# Substitutions in a minibinder against Vibrio DOPA 4,5-dioxygenase

The target is DOPA 4,5-dioxygenase from Vibrio.

Target sequence: MTLPSKGFEHYHAHVYFDQSTLEKATQLRQRIADKFDLVLGRVHNKPVGPHPCWSYQVLFTQEVFEELIAWLDSHRDGLTVLLHPEAGEFLIDHTQRAGWLGEPVALNLGTKD

Starting binder: QPLTPAEEEDQRFIDWLQDAIVVTLLQMAVIRGPRKQEPAQRRAAERMVAGRTLAELERMLARYQRELRALARAHRAAQ

Backbone model:
């Protein structure tokens, strides 16, 4: 476990998966929806943006930071989760400020400046 | 014709910007809920967007839309 940088107002969690773990990931998504009042993104069955595999995102805030991260780590059932602040600095947010539940994966940060 | 690696990267970021737009619209919809909601329901909706205002979300939306149009234009020109 590596926590994202603290002290920001807004955060994203990205739950990573693939076709073999799709059912597990979507069950986890429903459990998040049932336990927390948070905005959940759509399930993506393809890489999008910097994410190298299938994923969905969870928007959360400083208010629930510790509760959500601890709960996700306990219930992710082997899935990797990227955690980062949404602070308007794409590269820094996804590198220096990022945290990981499970095994980190290489992000597609793009070849354009 | 199959996409080159650079075109695939562009498509991944186009898809990402489209998703960012959808998520931004969802946050705006949380704020725009019925004005006659009970105060507790209104407070819960405001907590979900973490104090972001409609004006801030509109600026974010406009930024993502501009970025999407620019990237899509560059992607087509490379075809």
């Amino acid at each position: 476990m590596t926590l994202p940088s603290k002290g920001f107002e807004h955060y994203h969690a990205h739950v990573y998966f693939d076709q073999s773990t799709l059912e597990k990931a979507t069950q986890l998504r429903q459990r998040i929806a049932d336990k927390f009042d948070l905005v959940l993104g759509r399930v993506h069955n393809k890489p999008v943006g910097p994410h190298p595999c299938w994923s969905y995102q969870v928007l959360f805030t400083q208010e629930v930071f510790e509760e959500l991260i601890a709960w996700l780590d306990s219930h992710r059932d082997g899935l990797t989760v990227l955690l980062h602040p949404e602070a308007g600095e794409f590269l820094i947010d996804h590198t220096q400020r990022a945290g990981w539940l499970g095994e980190p994966v290489a992000l597609n940060l793009g070849t354009k400046d | 014709q199959p996409l080159t690696p650079a075109e695939e990267e562009d498509q991944r970021f186009i898809d990402w910007l489209q998703d960012a737009i959808v998520v931004t619209l969802l946050q705006m919809a949380v704020i725009r809920g019925p004005r006659k909601q009970e105060p507790a329901q209104r407070r819960a909706a405001e907590r979900m967007v973490a104090g972001r205002t409609l004006a801030e979300l509109e600026r974010m939306l406009a930024r993502y839309q501009r970025e999407l149009r620019a990237l899509a234009r560059a992607h087509r020109a490379a075809q």

Every structure, gain and loss described here is a computational estimate, not a measurement.

## Step 1: D19A

Is D19A predicted to enhance binding to the target?

Result: No, it sharply reduces predicted binding. In binder helix 1, D19 forms a salt bridge with target R42 and rests against H44. Alanine leaves the binder without a reliable placement, suggesting that the carboxylate is an anchor. The starting design remains the current lead.

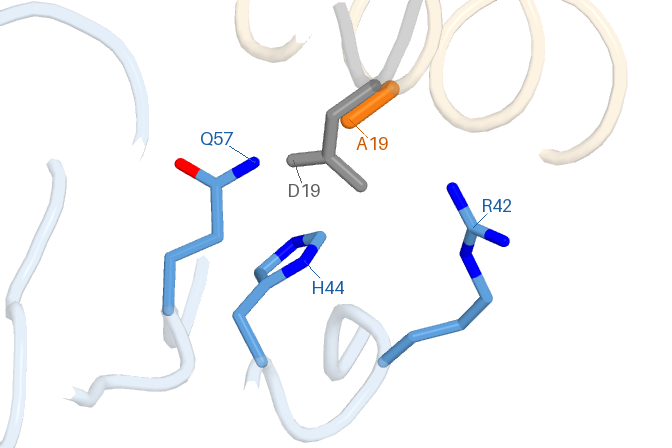
D19A laid onto the earlier pose, with the old side chain gray, the new one orange and target R42, H44 and Q57 blue. Each close-up shows one of several predicted models, with close polar atoms joined by dashes; the discussion ignores those that don't recur across predictions.

## Step 2: F13R

How does F13R compare with the current lead?

Result: It probably underperforms by a wide margin. F13, in binder helix 1, lies against target G49, P50 and F90. The variant has no dependable docking position, plausibly because a flexible, charged side chain suits this nonpolar patch poorly.

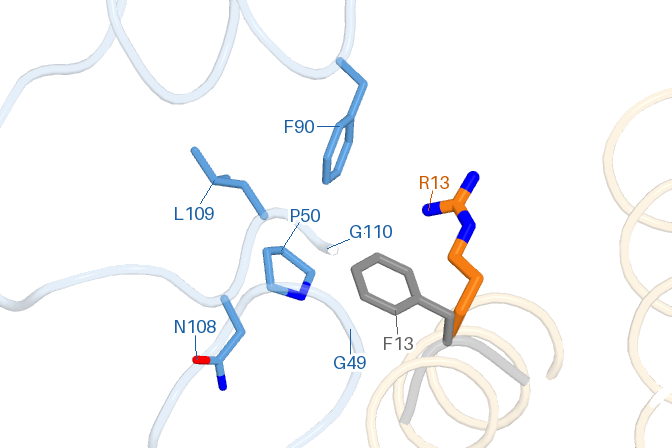
F13R laid onto the earlier pose, beside target G49, P50 and F90.

## Step 3: R12L

What is the predicted effect of R12L on binding?

Result: Negative. Binder R12, in helix 1, contacts target P47 and shares a backbone hydrogen bond with G49. Leucine could in principle keep both, so these contacts do not explain why the placement becomes uncertain.

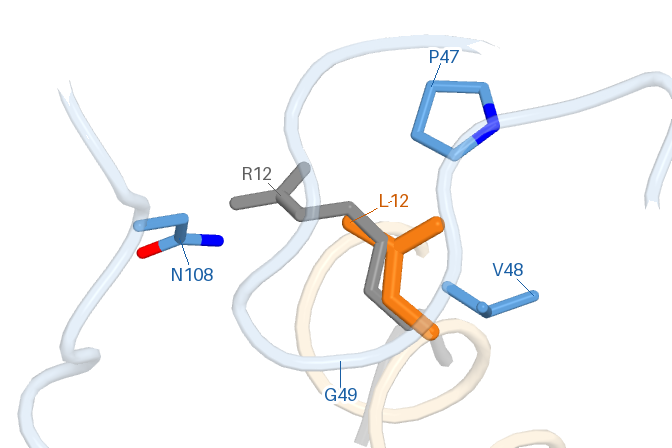
R12L beside target P47, V48 and G49.

## Step 4: R52D

Which is expected to bind more tightly, the R52D variant or the current lead?

Result: The lead, by far. R52, in a binder loop, leans on target H10 and hydrogen-bonds to it. With aspartate, no convincing complex emerges. The shorter acid may fail to reach H10 or be repelled by nearby target E86.

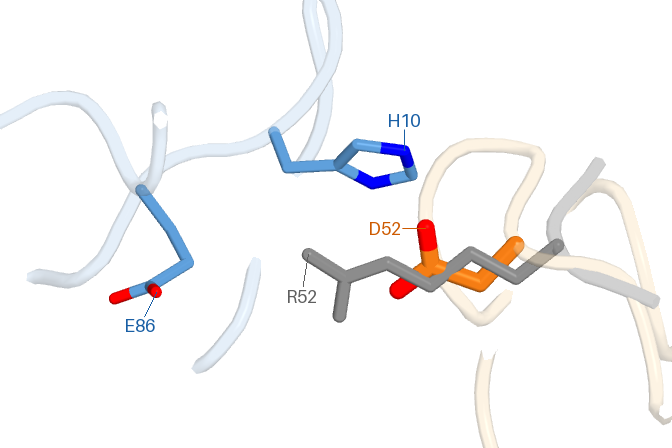
R52D laid onto the earlier pose, near target H10 and E86.

## Step 5: Q27I

What is the expected affinity change for Q27I?

Result: A large decrease. Q27, in binder helix 1, only grazes target V39 and L59. Isoleucine looks compatible with these hydrophobic neighbours, yet the variant cannot be placed reliably. The contacts leave this unexplained.

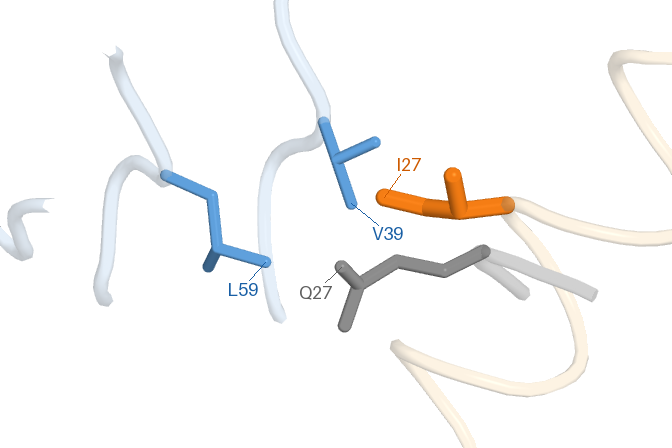
Q27I laid onto the earlier pose, near target V39 and L59.

## Step 6: E9K+D15E+L26K+R52E

True or false: E9K+D15E+L26K+R52E weakens predicted binding.

Result: True, greatly. In the lead, binder E9 hydrogen-bonds to target T111, D15 pairs with target K46, and R52 meets target H10, while L26 has no stable partner. The variant finds no settled position. The two charge reversals are plausible causes, but neither is isolated.

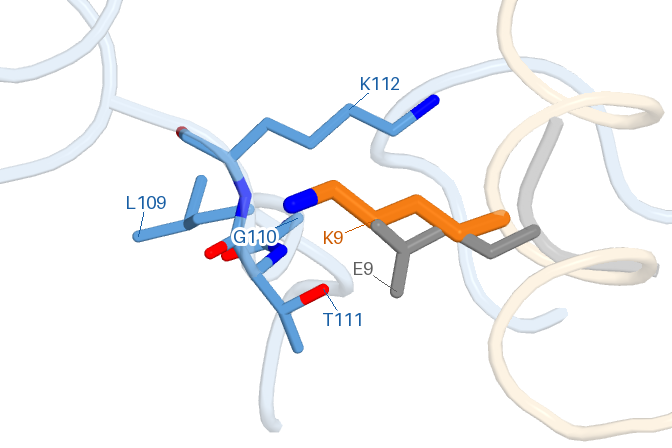
E9K laid onto the earlier pose, near target G110, T111 and K112.

## Step 7: F13T

Does F13T enhance modelled binding?

Result: No, it reduces it severely. Threonine removes the binder ring that covers target G49, P50 and F90, and docking becomes unreliable. Since both a long charged residue and a small polar one fail, the patch probably needs a broad nonpolar surface.

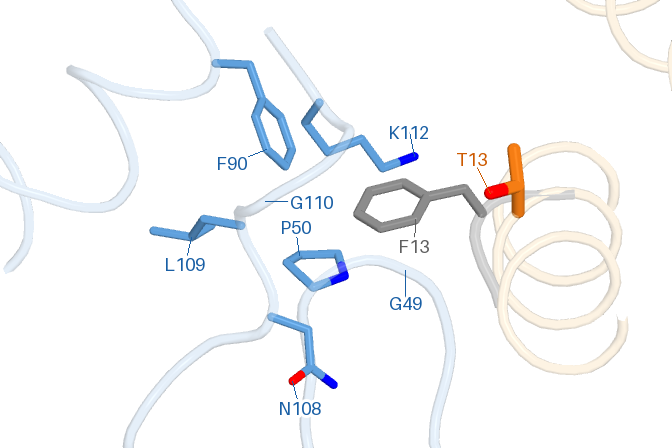
F13T beside target G49, P50 and F90.

## Step 8: R47M

How does R47M fare against the current lead?

Result: It probably falls far short. R47, in binder helix 2, only brushes target E63, yet methionine leaves the binding position unresolved. Lost charge attraction may contribute, though so faint a contact hardly explains the drop.

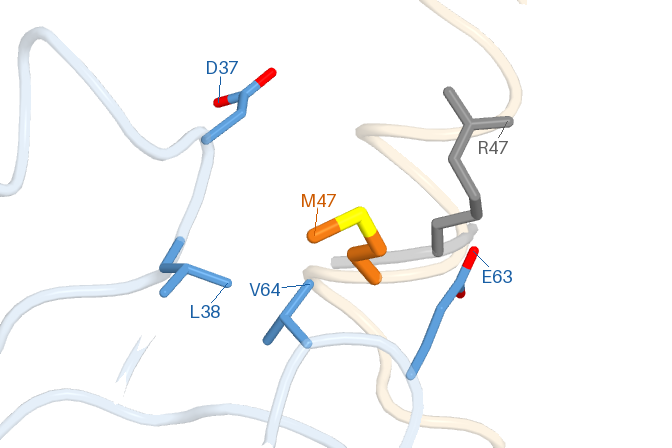
R47M near target D37, L38, E63 and V64.

## Step 9: F13W+D15E+W16Y+Q65R

How does F13W+D15E+W16Y+Q65R affect predicted binding?

Result: Positive. Binder W13 and Y16 keep aromatic rings on target G49, P50 and F90, and E15 preserves the salt bridge to target K46. R65, in binder helix 3, makes no lasting contact. Elsewhere, binder R52 gains a salt bridge with target E86, while binder E9 leaves target G110.

Conserving side-chain chemistry probably helps, but no single substitution can take the credit. All four carry forward into the new lead.

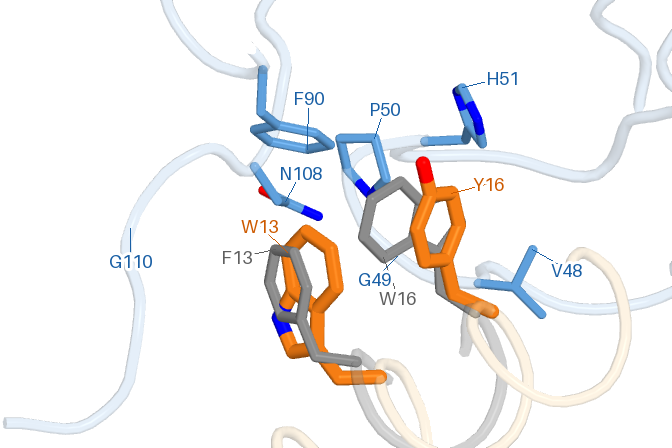
F13W and W16Y beside target G49, P50, H51 and F90.

## Step 10: A20E

Which has the tighter computed binding, the A20E variant or the current lead?

Result: The A20E variant, which becomes the lead. A20, in binder helix 1, has no consistent contact, whereas glutamate reaches target Q57 and hydrogen-bonds to it. This bond apparently outweighs the like charge of nearby target E86. Binder E15 and V23 also gain contact with target V48 and V39, respectively.

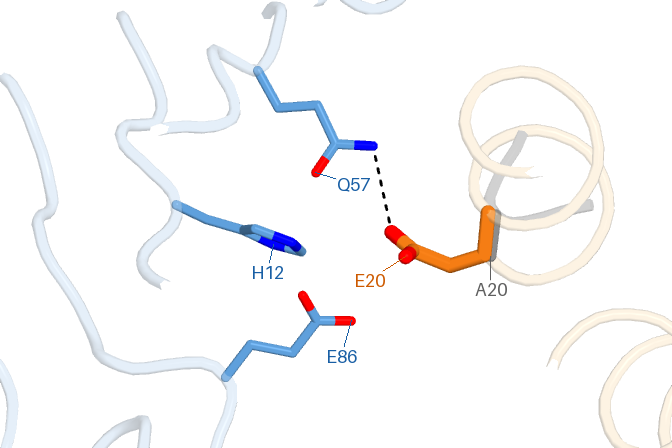
A20E near target H12, Q57 and E86.

## Step 11: E15R+Y16L+E20R+A44Y

What affinity change is expected for E15R+Y16L+E20R+A44Y?

Result: A steep decrease. The binder gives up the acids facing target K46 and Q57 and a ring on target P50 and F90, while adding helix 2 bulk beside target D37. Any of these could explain why no trustworthy arrangement is found.

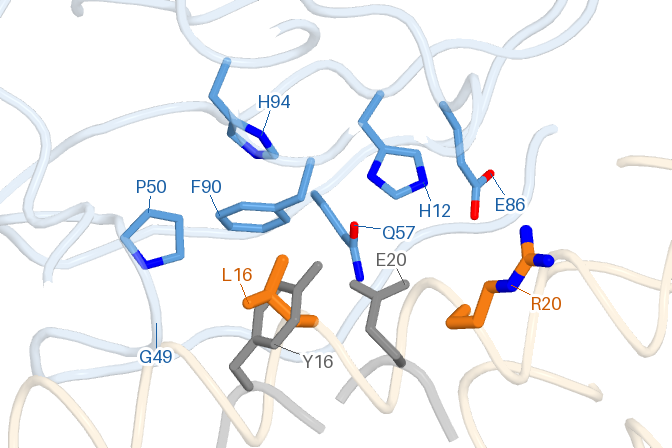
Y16L and E20R laid onto the earlier pose, near target P50, Q57, E86 and F90.

## Step 12: W13Q+Q18D+V22W+R52S

True or false: W13Q+Q18D+V22W+R52S is predicted to make a weaker binder.

Result: True, much weaker. Binder W13 covers target G49, P50, F90 and K112, but glutamine merely skims G49. Binder S52 loses target H10 and E86, and position 18 stays marginal. Binder W22 gains contact with target G41 and R42, apparently too little to compensate.

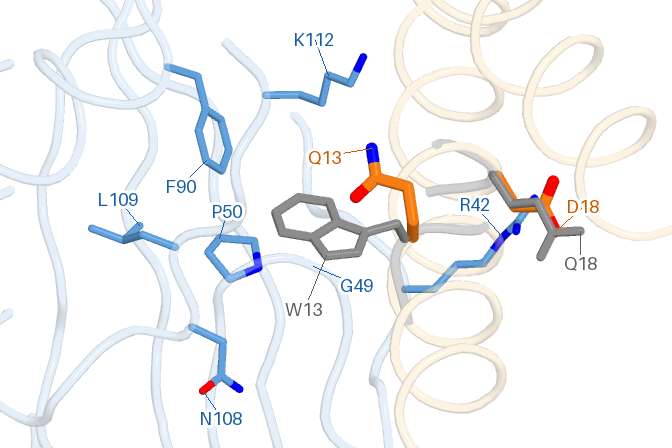
W13Q and Q18D with target R42, G49, P50 and F90.

## Step 13: A45L

Is A45L expected to enhance binding?

Result: Yes, greatly, and it joins the lead. Neither residue at this helix 2 position keeps contact with the target, but the binder shifts. Its Y16 gains target V48 and H51, and its D19 gains target G41, while contacts with target D37 and L38 are lost. Leucine may act indirectly, by changing how the binder's helices fit together.

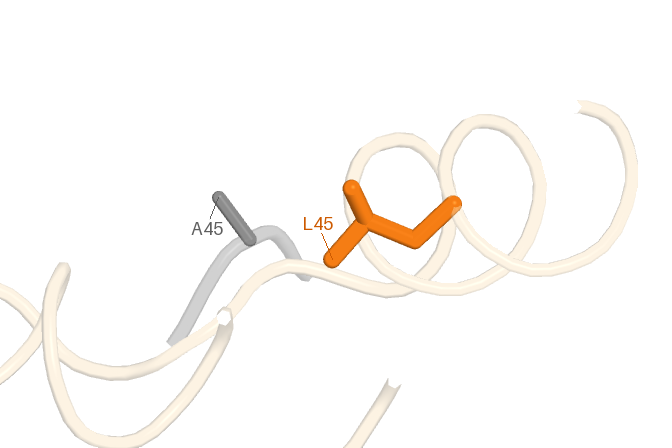
A45L with the old binder laid onto the new pose and no target residue close enough to draw.

## Step 14: E20Q

How does E20Q measure up to the current lead?

Result: It probably underperforms. Glutamine removes the like-charge pairing with target E86, but also loses the hydrogen bond to target Q57. The binder moves and surrenders the contacts gained in step 13, despite new salt bridges to target R42 and D37. Glutamate's bond seems worth its electrostatic cost.

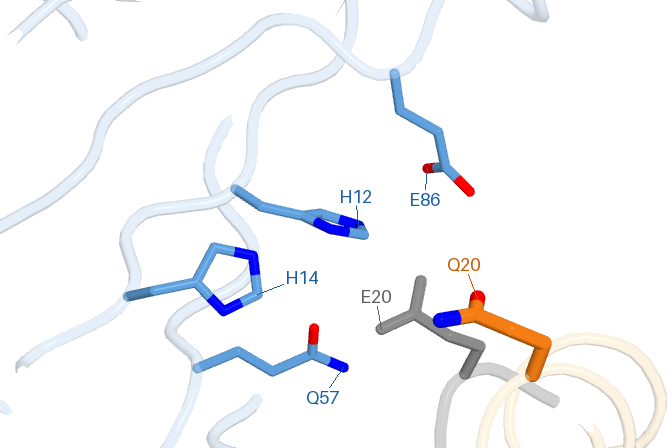
E20Q near target H12, H14, Q57 and E86.

## Step 15: E20Q+K36R+A40E+A72S

What is the computed effect of E20Q+K36R+A40E+A72S on binding?

Result: Negative, and strongly so. Binder Q20 again lacks the bond to target Q57, and the step 13 gains disappear. In the binder, loop residue 36 loses a light touch on target D37, helix 3 residue 72 loses one on target E9 and H10, and position 40 stays unengaged. The added substitutions seem to deepen the loss, but these faint contacts do not show how.

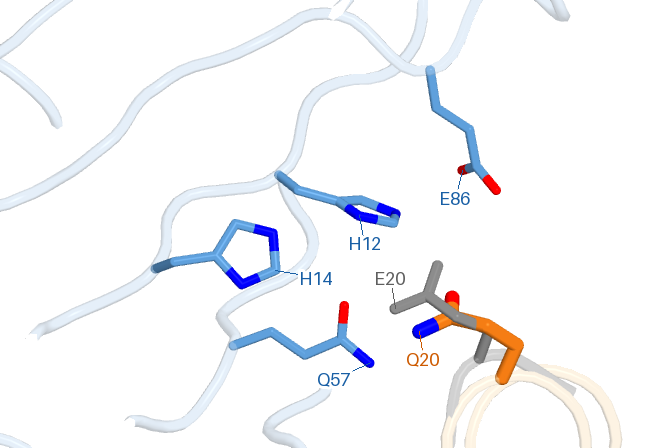
E20Q in the combined variant, near target H12, H14, Q57 and E86.

## Step 16: R65Y

Which is predicted to hold the target more tightly, the R65Y variant or the current lead?

Result: The lead, by a large margin. Although unengaged in step 9, binder R65 now forms a salt bridge with target E86. Neutral tyrosine loses that contact, and the binder shifts, again shedding the step 13 gains. The bridge probably helps hold the lead's orientation.

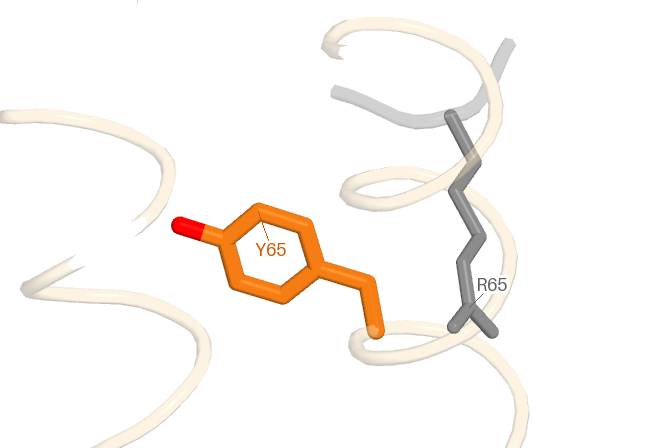
R65Y with the old binder laid onto the new pose and no target residue near enough to show.

## The final design

The best design overall comes from step 13 and carries F13W+D15E+W16Y+A20E+A45L+Q65R. Its predicted binding is far better than that of the start.

Final sequence: QPLTPAEEEDQRWIEYLQDEIVVTLLQMAVIRGPRKQEPAQRRALERMVAGRTLAELERMLARYRRELRALARAHRAAQ

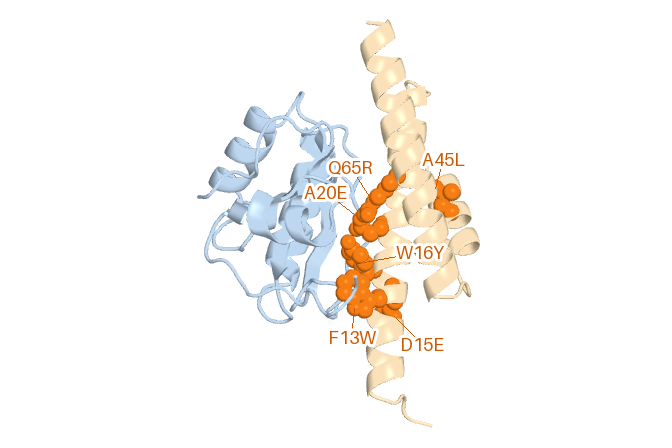
The final complex, with the target pale blue, the binder pale orange and side chains that differ from the start as orange spheres.

## What this target wants

The predictions favor an interface carried mainly by binder helix 1, with aromatic rings at positions 13 and 16 over target G49, P50 and F90. They also favor acids at binder position 15 facing target K46, at 19 facing target R42, H44 and Q57, and at 20 facing target Q57. The evidence for 15 and 16 is less direct, since they change only in groups.

Binder R12 lies along target P47 and V48, while binder V23, L26 and Q27 cover the patch formed by target V39 and L59. Beyond helix 1, the models prefer leucine at 45 and, in the resulting orientation, arginine at 65 opposite target E86.

The predictions argue against replacing the ring at binder position 13 with a polar or charged side chain, or removing the charge at 19, 20 or 65. They also disfavor an acid at 52 and the hydrophobic substitutions R12L, Q27I and R47M, all tested in the starting design.